Recognition of a VOC domain-containing protein by a nanobody

An aspartate on a helix of the target, a VOC domain-containing protein, places a negative charge beside a largely nonpolar patch. The binder that faces it is a nanobody of 120 residues.

Target sequence: MKPPSAIMETALYTDDLDAAEAFYRDVFGLEVVRRLPGQFVFFRCGRQMLLIFDPQQSGRANPDNPIPRHGAVGQGHFCFYAKDKSEVDAWKARFETLGIPLEHYHRWPNDSYSVYIRDPAGNSVEVGEGKLWGFE

Starting nanobody: EVQLVESGGGLVQPGGSLRLSCAASGFTSGVIRMAWFRQAPGKEREFVAESYSEKYMRYGASVVGRFTMSRDDSKNTVYLQMNSLRAEDTAVYYCAALGYGGSDKPELYWGQGTLVTVSS

Predicted starting complex, target first:
């Protein structure tokens, strides 16, 4: 059996799904694939999914929902892929134009770059060059 | 036409308090984010506080614990309660909104600013 070749889903949590929807749709241009008010909103990102849940619903026992419970306390983190430094800098400039504060802009030892912001729930969102991990 | 109107600035002694208000109007669809920024003489504009909804507020490191942002979405108004003021809080304070003012693209809109002076 070969190892898995990809992560298909990234899950984050919020107590304000409407704010999260507007943020990822309007700042990042992500397509909303499915939503259920008060429970979740799901976005397509290429061949991957960004899943955002209200943890009060995803973690709550519900005999009518066979899907195993999950939820996290605190802020999560994930990174959007950028092709090169030029793309990282384009996102940095967009955040500045939209008035979204940059938490950090970083040059890694292998000369790759990342920019960090916070989403409405305080989750850490990075846009980082694939070069960081040897991606092309 | 989008308008953001700040009020409540003035002269205050160190350790004092002020409450700023910002009334927003003219957005054609929803407002994504309300924020406060400030600019001291000779310095770059500094992030102070933001809110994507009535439930969540985030603050710049220099003001956390002293300033509290709130919003009243029924009046399209945001507030900044500034406590324990210091001389370094002297600045022009700007309200900002990320939203839709007439195009199908979100844009950042700015108020005219209100001056806060903390006398030493």
């Amino acid at each position: 059996m070969k190892p898995p070749s990809a992560i298909m889903e990234t899950a984050l949590y919020t107590d304000d799904l409407d704010a999260a929807e507007a943020f990822y749709r309007d700042v990042f241009g992500l397509e909303v694939v499915r939503r259920l008010p008060g429970q979740f909103v799901f976005f397509r990102c290429g061949r991957q999914m960004l899943l955002i849940f209200d943890p009060q619903q995803s973690g709550r026992a519900n005999p009518d929902n066979p899907i195993p419970r999950h939820g996290a306390v605190g802020q999560g983190h994930f990174c959007f892929y950028a092709k090169d430094k030029s793309e990282v800098d384009a996102w940095k400039a967009r955040f500045e134009t939209l008035g979204i504060p940059l938490e950090h802009y970083h040059r890694w030892p292998n000369d790759s770059y990342s920019v960090y912001i916070r989403d409405p729930a305080g989750n850490s969102v990075e846009v980082g060059e694939g070069k960081l991990w040897g991606f092309e | 036409e989008v308008q953001l109107v700040e009020s409540g600035g003035g002269l205050v002694q160190p350790g004092g308090s002020l409450r700023l208000s910002c009334a927003a109007s003219g957005f054609t669809s929803g407002v994504i984010r309300m924020a406060w920024f400030r600019q001291a003489p000779g310095k770059e504009r500094e992030f102070v506080a933001e809110s994507y909804s009535e439930k969540y507020m985030r603050y710049g490191a220099s003001v956390v614990g002293r300033f509290t942002m709130s919003r009243d979405d029924s009046k399209n108004t945001v507030y900044l309660q500034m406590n324990s003021l210091r001389a370094e809080d002297t600045a022009v304070y700007y309200c900002a909104a990320l939203g839709y003012g007439g195009s199908d693209k979100p844009e950042l809109y700015w108020g005219q600013g209100t001056l806060v002076t903390v006398s030493s």

Numbering runs sequentially along each chain, without an antibody scheme. All structures and binding outcomes here are computed predictions, with no measurements behind them.

On the target, that aspartate is Asp26, and its helical neighbours are Ala19, Ala22, Phe23 and Val27. The site also includes loops around Asp16 and Pro120, and the stretch from Leu98 to Pro101. The nanobody meets it with all three binding loops (CDR1 to CDR3), while its framework residues Phe37 and Phe47 rest on target Gly99 and Pro101. Every mutation is made in the nanobody, on the best design so far.

Step 1. The changes are I32A and R33P in CDR1 with P106V and L108F in CDR3, and the predicted verdict is strongly destabilizing for binding. Beforehand, Ile32 lies against target Asp26, Arg33 hydrogen-bonds to the backbone of target Gly99, and Leu108 covers target Leu98 and Gly99. Proline cannot supply that hydrogen bond, but the variant has no reliable placement and no single mutation can be blamed. The starting design stays.

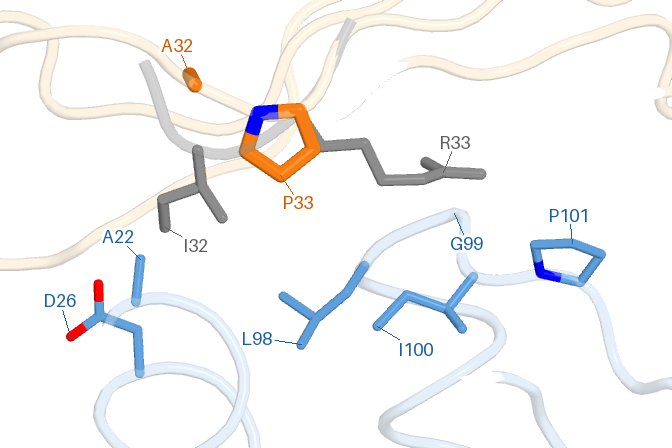
R33P and I32A, overlaid on the earlier pose near target Asp26 and Gly99, with old side chains gray, new ones orange and target residues blue. Dashes in these pictures mark polar contacts in a single prediction; the discussion ignores those that don't recur across predictions.

Step 2. Modelling Y52W, in CDR2, suggests better binding to the target. The tyrosine touches target Phe23 and Pro120; tryptophan keeps both and extends to Ala19, Ala22 and Val27. Its larger ring system probably covers this nonpolar patch more completely. Elsewhere, nanobody Arg33 gains a hydrogen bond to the backbone of target Leu98, while Arg58 slips off target Arg118. Y52W is carried forward.

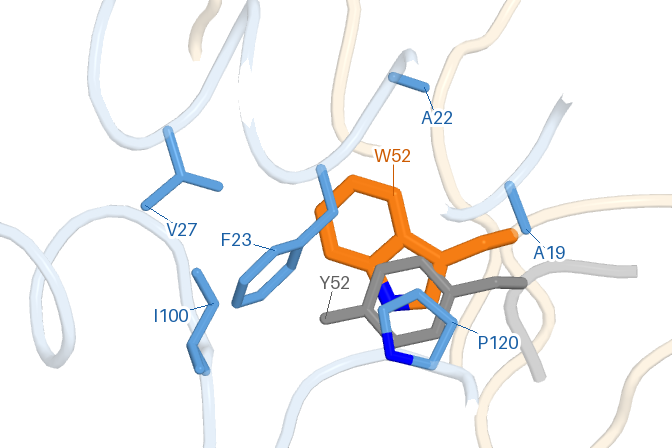
Y52W with target Ala19, Ala22, Phe23, Val27, Ile100 and Pro120.

Step 3. Introducing I32P, R33F, W52Y and L108R is expected to lower binding sharply. The set gives up the tryptophan's broad contact and Arg33's hydrogen bonds to target Leu98 and Gly99. It also puts proline where the nanobody met target Asp26, and a charge where it met target Leu98. Any of these could matter, since no dependable complex emerges. The set is discarded.

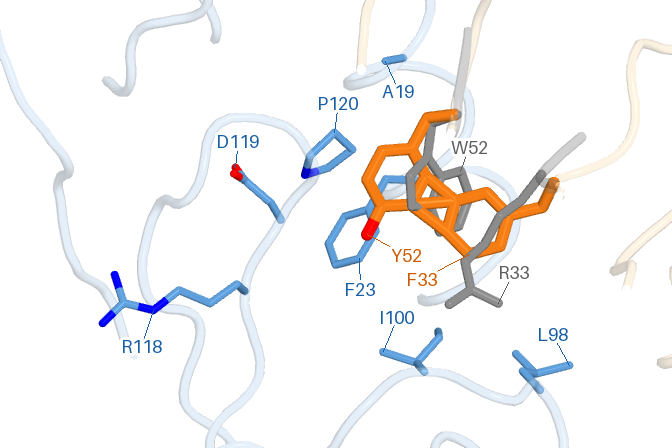
W52Y and R33F, overlaid on the earlier pose near target Phe23, Leu98 and Pro120.

Step 4. The predicted grip of the I32F variant on the target loosens. In CDR1, isoleucine rests on target Asp26, and phenylalanine touches both Asp26 and Ala22. The added contact does not explain the decline, although a bulky ring may fit awkwardly beside the carboxylate. Ile32 is retained.

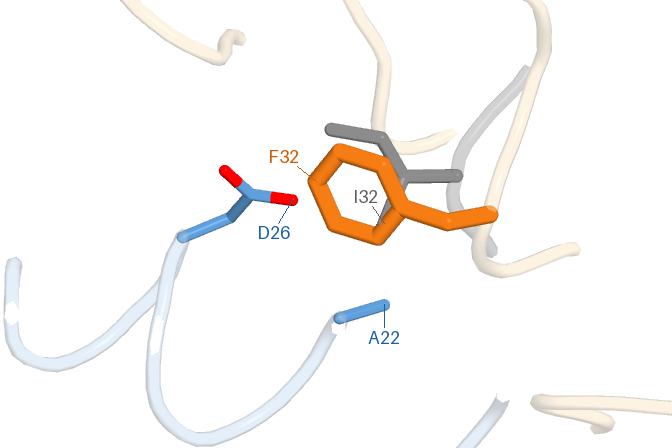
I32F with target Ala22 and Asp26.

Step 5. Once L108I is made in CDR3, the modelled interaction is about as strong as in the best design so far. Both isomers lie against target Leu98, so the exchange of one nonpolar shape for another appears to matter little. Nanobody Arg33 loses its hydrogen bond to the backbone of that leucine without evident cost. The design keeps Leu108.

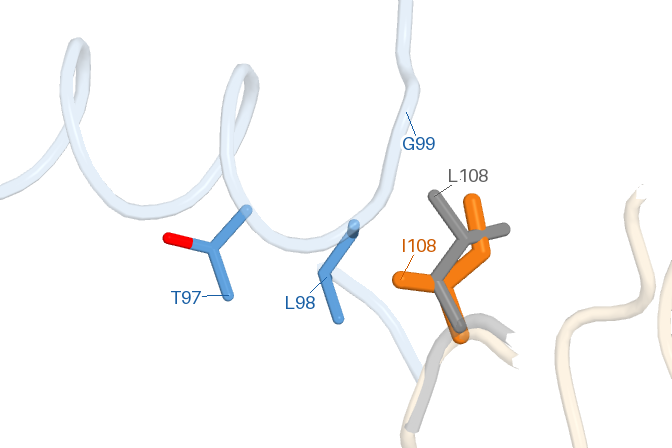
L108I with target Thr97, Leu98 and Gly99.

Step 6. What S53R does, in the prediction, is greatly reduce binding. The CDR2 serine hydrogen-bonds to target Asp16. Arginine might seem a natural partner for an acidic loop, yet it lies along Asp16, Asp18 and Ala19 without forming a salt bridge. It is probably too long to reproduce the serine's close bond. New contacts from nanobody Trp52 to target Ile100 and from Tyr56 to the backbone of target Gly122 do not compensate, and Ser53 stays.

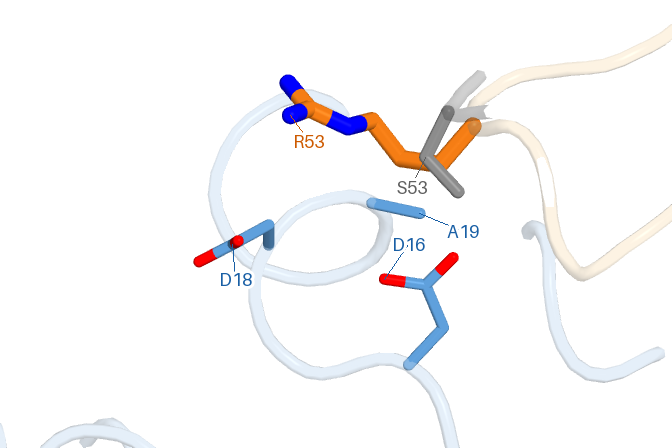
S53R with target Asp16, Asp18 and Ala19.

Step 7. The changes are Y56N and R58K in CDR2 with Y100R and L108T in CDR3, and the predicted verdict is stabilizing for binding. Asn56 keeps the tyrosine's hydrogen bond to the backbone of target Pro120, but trades its packing on Asp16, Pro120 and Ala121 for contact with Ala19. Where Arg58 only grazed the target, Lys58 bonds to the backbone of Asp119 and leans on Pro120. Arg100 replaces a hydrogen bond to target Asp26 with a salt bridge, and Thr108 adds a backbone hydrogen bond to the existing contact with target Leu98. Nanobody Trp52 also reaches target Ile100, and Ser53 touches target Ala19. Better polar pairing is a plausible cause, though the credit belongs to the group. All four mutations are carried forward.

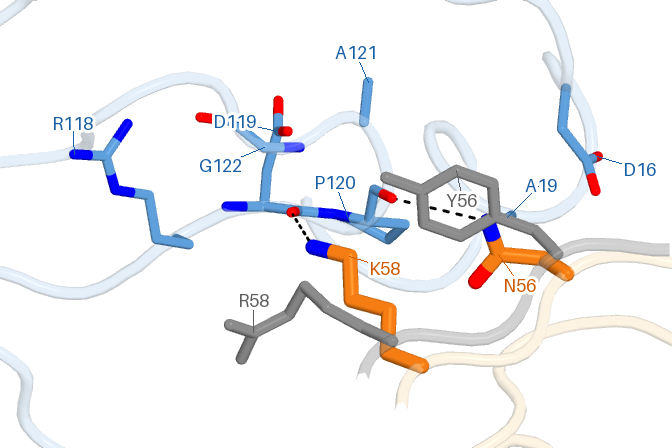
Y56N and R58K with target Asp16, Ala19, Asp119 and Pro120.

Step 8. Modelling L98W, in CDR3, suggests much poorer binding. The nanobody's Leu98 hardly reaches the target's own Leu98, whereas tryptophan presses on both that residue and Asp26. Meanwhile, nanobody Thr108 loses its backbone hydrogen bond, Trp52 leaves target Ile100, and Asn56 leaves target Ala19. The large ring seems to displace better contacts than it makes, and the leucine is kept.

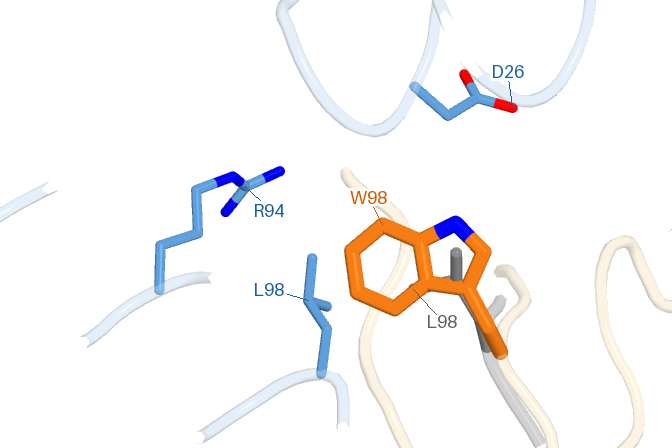
L98W with target Asp26, Arg94 and Leu98.

Step 9. Introducing K58Y is expected to lower binding. Tyrosine still lies on target Pro120, but bonds to that residue's backbone instead of the backbone of Asp119. Nearby, nanobody Asn56 gives up target Pro120 and Ala19 and bonds to Asp16. The tyrosine may compete for its neighbour's partner, whereas lysine lets each have its own. Lys58 remains.

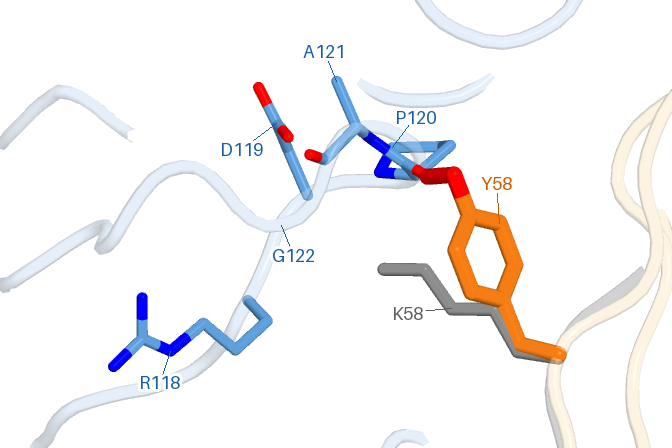
K58Y with target Arg118, Asp119 and Pro120.

Step 10. The predicted grip of the variant carrying W52Y, N56Y, K58R and R100Y loosens. All four restore starting residues. Tyr52 covers only target Phe23 and Pro120, Tyr56 and Arg58 lose the bonds to the backbone of target Pro120 and Asp119, and Tyr100 offers target Asp26 a hydrogen bond in place of the salt bridge. Some contacts appear elsewhere, including a bond from nanobody Lys55 to the backbone of target Asp15. The result agrees with step 2 but does not separate the four effects, and none of the reversions is kept.

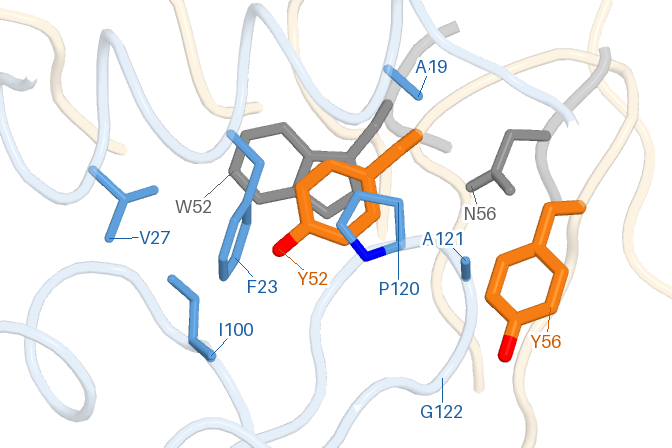
W52Y and N56Y with target Ala19, Phe23, Val27 and Pro120.

Step 11. Once S53G, L98R, R100K and T108I are made, the modelled interaction is severely undermined. Glycine and isoleucine lack the hydroxyls with which the nanobody bonded to target Asp16 and the backbone of target Leu98. Lysine preserves the charge that faced target Asp26, while arginine adds a charge at a position that had little contact. The variant cannot be placed with confidence, so the cause is unresolved, and it is set aside.

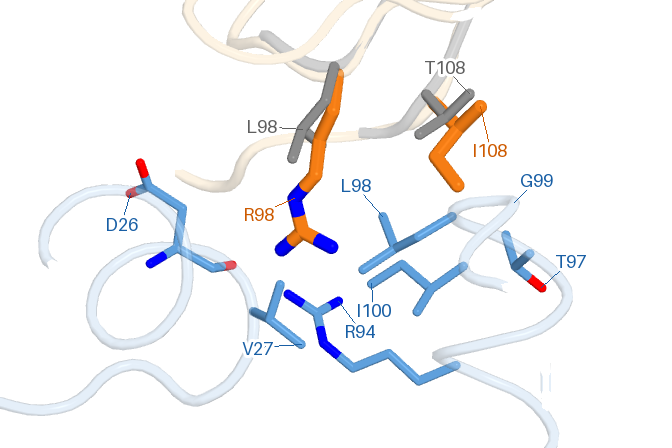
T108I and L98R, overlaid on the earlier pose near target Asp26, Arg94 and Leu98.

Step 12. What W52Y, N56Y, K58R and T108L do together, in the prediction, is reduce binding. Tyr52 again covers less of the nonpolar patch, and Tyr56 bonds to the backbone of target Gly122 instead of Pro120. Arg58 sits near the like charge of target Arg118, while Leu108 touches target Leu98 and Gly99 without the threonine's hydrogen bond. Unlike step 10, this variant keeps Arg100, which evidently cannot offset the other reversions alone. The best design so far stands.

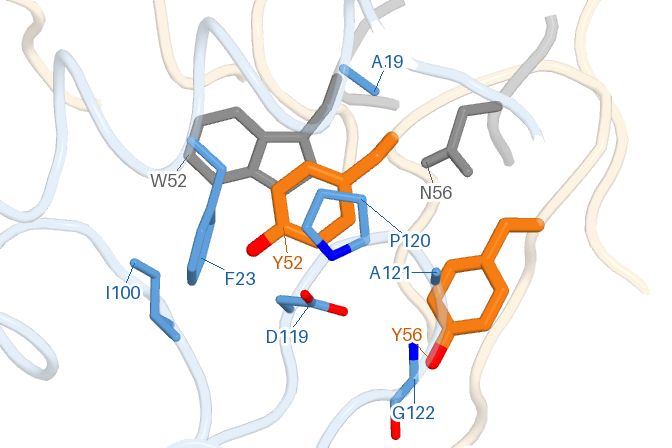
W52Y and N56Y with target Phe23, Ile100, Pro120 and Gly122.

Step 13. The change is E107W, in CDR3, and the predicted verdict is strongly destabilizing for binding. The glutamate only brushes target Leu98, and the tryptophan variant yields no trustworthy complex. So slight a contact does not explain the loss; the added bulk or missing charge may alter the loop's shape. Glu107 stays.

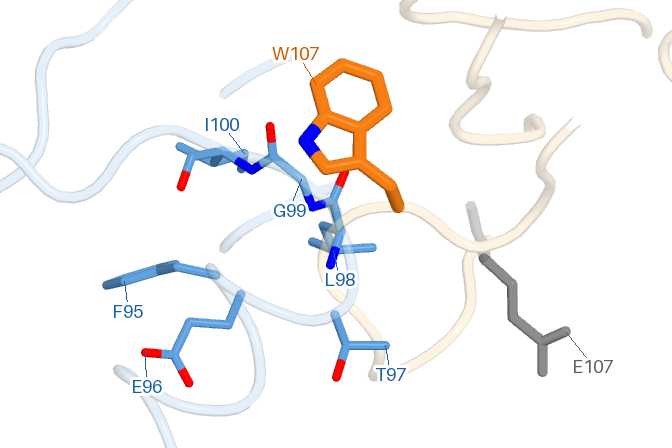
E107W, overlaid on the earlier pose near target Thr97, Leu98 and Gly99.

Step 14. Modelling E50Y, S53K, R100N and T108F suggests far poorer binding. Glu50, in CDR2, makes only marginal contact with target Pro101. The other mutations remove the serine that bonds to target Asp16, the charge that pairs with target Asp26, and the hydroxyl that bonds to target Leu98. Their combined loss is a plausible cause, but the variant's position is too uncertain to confirm it. None is adopted.

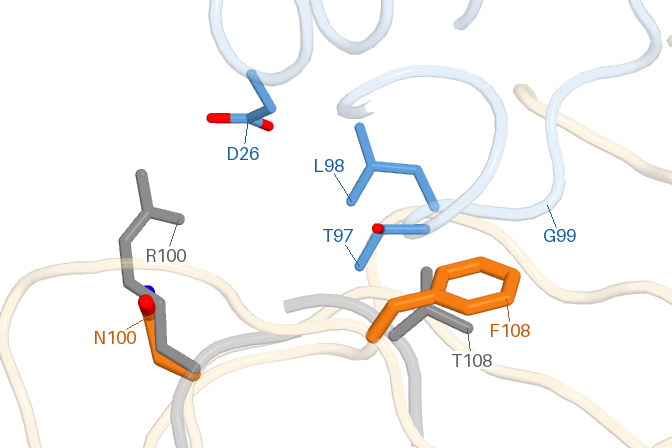
T108F and R100N, overlaid on the earlier pose near target Asp26, Leu98 and Gly99.

Step 15. Introducing S53Y is expected to lower binding sharply. Tyrosine has a hydroxyl too, but it lies against target Asp18 and Ala22 and misses the serine's bond to Asp16. Nanobody Asn56 takes up Asp16 while abandoning target Ala19 and Pro120, and Trp52 loses target Ile100. Together with step 6, this suggests that the position needs a short hydrogen-bonding side chain. Ser53 is retained.

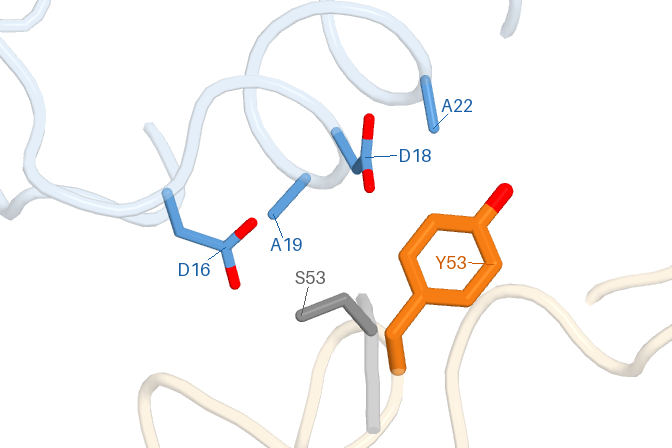
S53Y with target Asp16, Asp18, Ala19 and Ala22.

Step 16. The predicted grip of the P106E variant loosens greatly. The CDR3 proline rests on target Asp26. Glutamate keeps that contact but brings one negative charge close to another, and the salt bridge from nanobody Arg100 disappears. Repulsion is a likely cause, perhaps compounded by the loss of proline's rigidity. Pro106 stays.

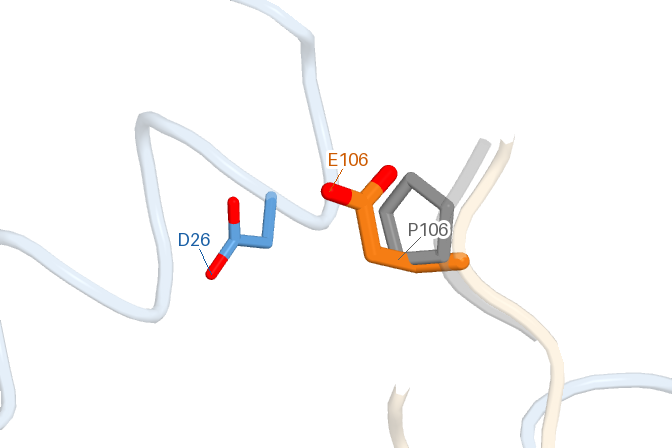
P106E with target Asp26.

Step 17. Once S53G, K55Y, L98F and P106R are made, the modelled interaction is badly undermined. Ser53 and Lys55 both met target Asp16, Pro106 lay on target Asp26, and nanobody Leu98 was scarcely engaged. Arginine would in principle complement Asp26, but no credible binding arrangement emerges, and its effect cannot be separated from the rest. The set is not kept.

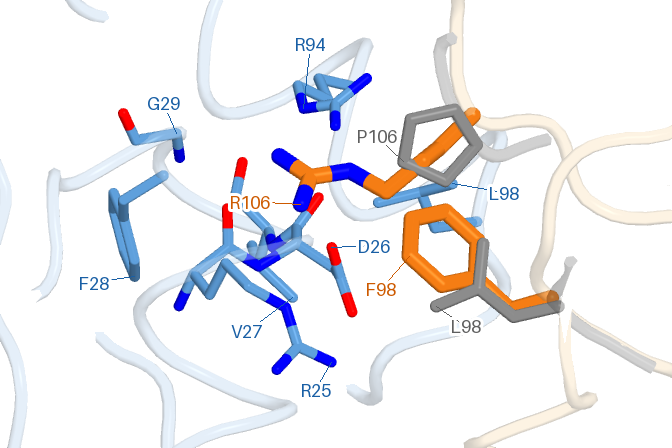
P106R and L98F, overlaid on the earlier pose near target Asp26, Val27 and Leu98.

The best design overall comes from step 7 and carries Y52W, Y56N, R58K, Y100R and L108T. It is predicted to bind better than the starting nanobody, and its interface is modelled with confidence.

Final nanobody: EVQLVESGGGLVQPGGSLRLSCAASGFTSGVIRMAWFRQAPGKEREFVAESWSEKNMKYGASVVGRFTMSRDDSKNTVYLQMNSLRAEDTAVYYCAALGRGGSDKPETYWGQGTLVTVSS

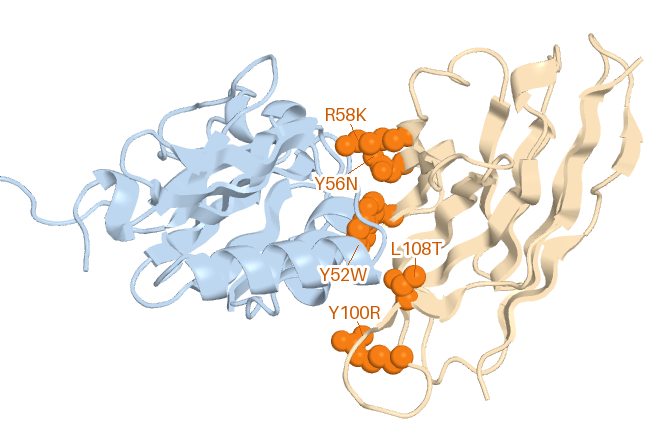
The final complex, with the target pale blue, the nanobody pale orange and side chains that differ from the start as orange spheres.

For this target, the predictions favor a broad aromatic side chain surrounded by well-placed polar ones. The clearest preferences are tryptophan at nanobody position 52, over the patch around target Phe23, and a small serine at 53, bonded to target Asp16. Asn56, Lys58, Arg100 and Thr108 are favored as a group, with arginine pairing with target Asp26 and the others bonding to the target's backbone. Nanobody Arg33 also engages that backbone, at Leu98 and Gly99, though it is never changed alone.

The predictions argue against large side chains at nanobody positions 53, 98 and 107, phenylalanine at 32, tyrosine at 58, and a negative charge at 106 beside target Asp26. Here added bulk is favored over the nonpolar patch, and is best avoided where it displaces a hydrogen bond or crowds a neighbour.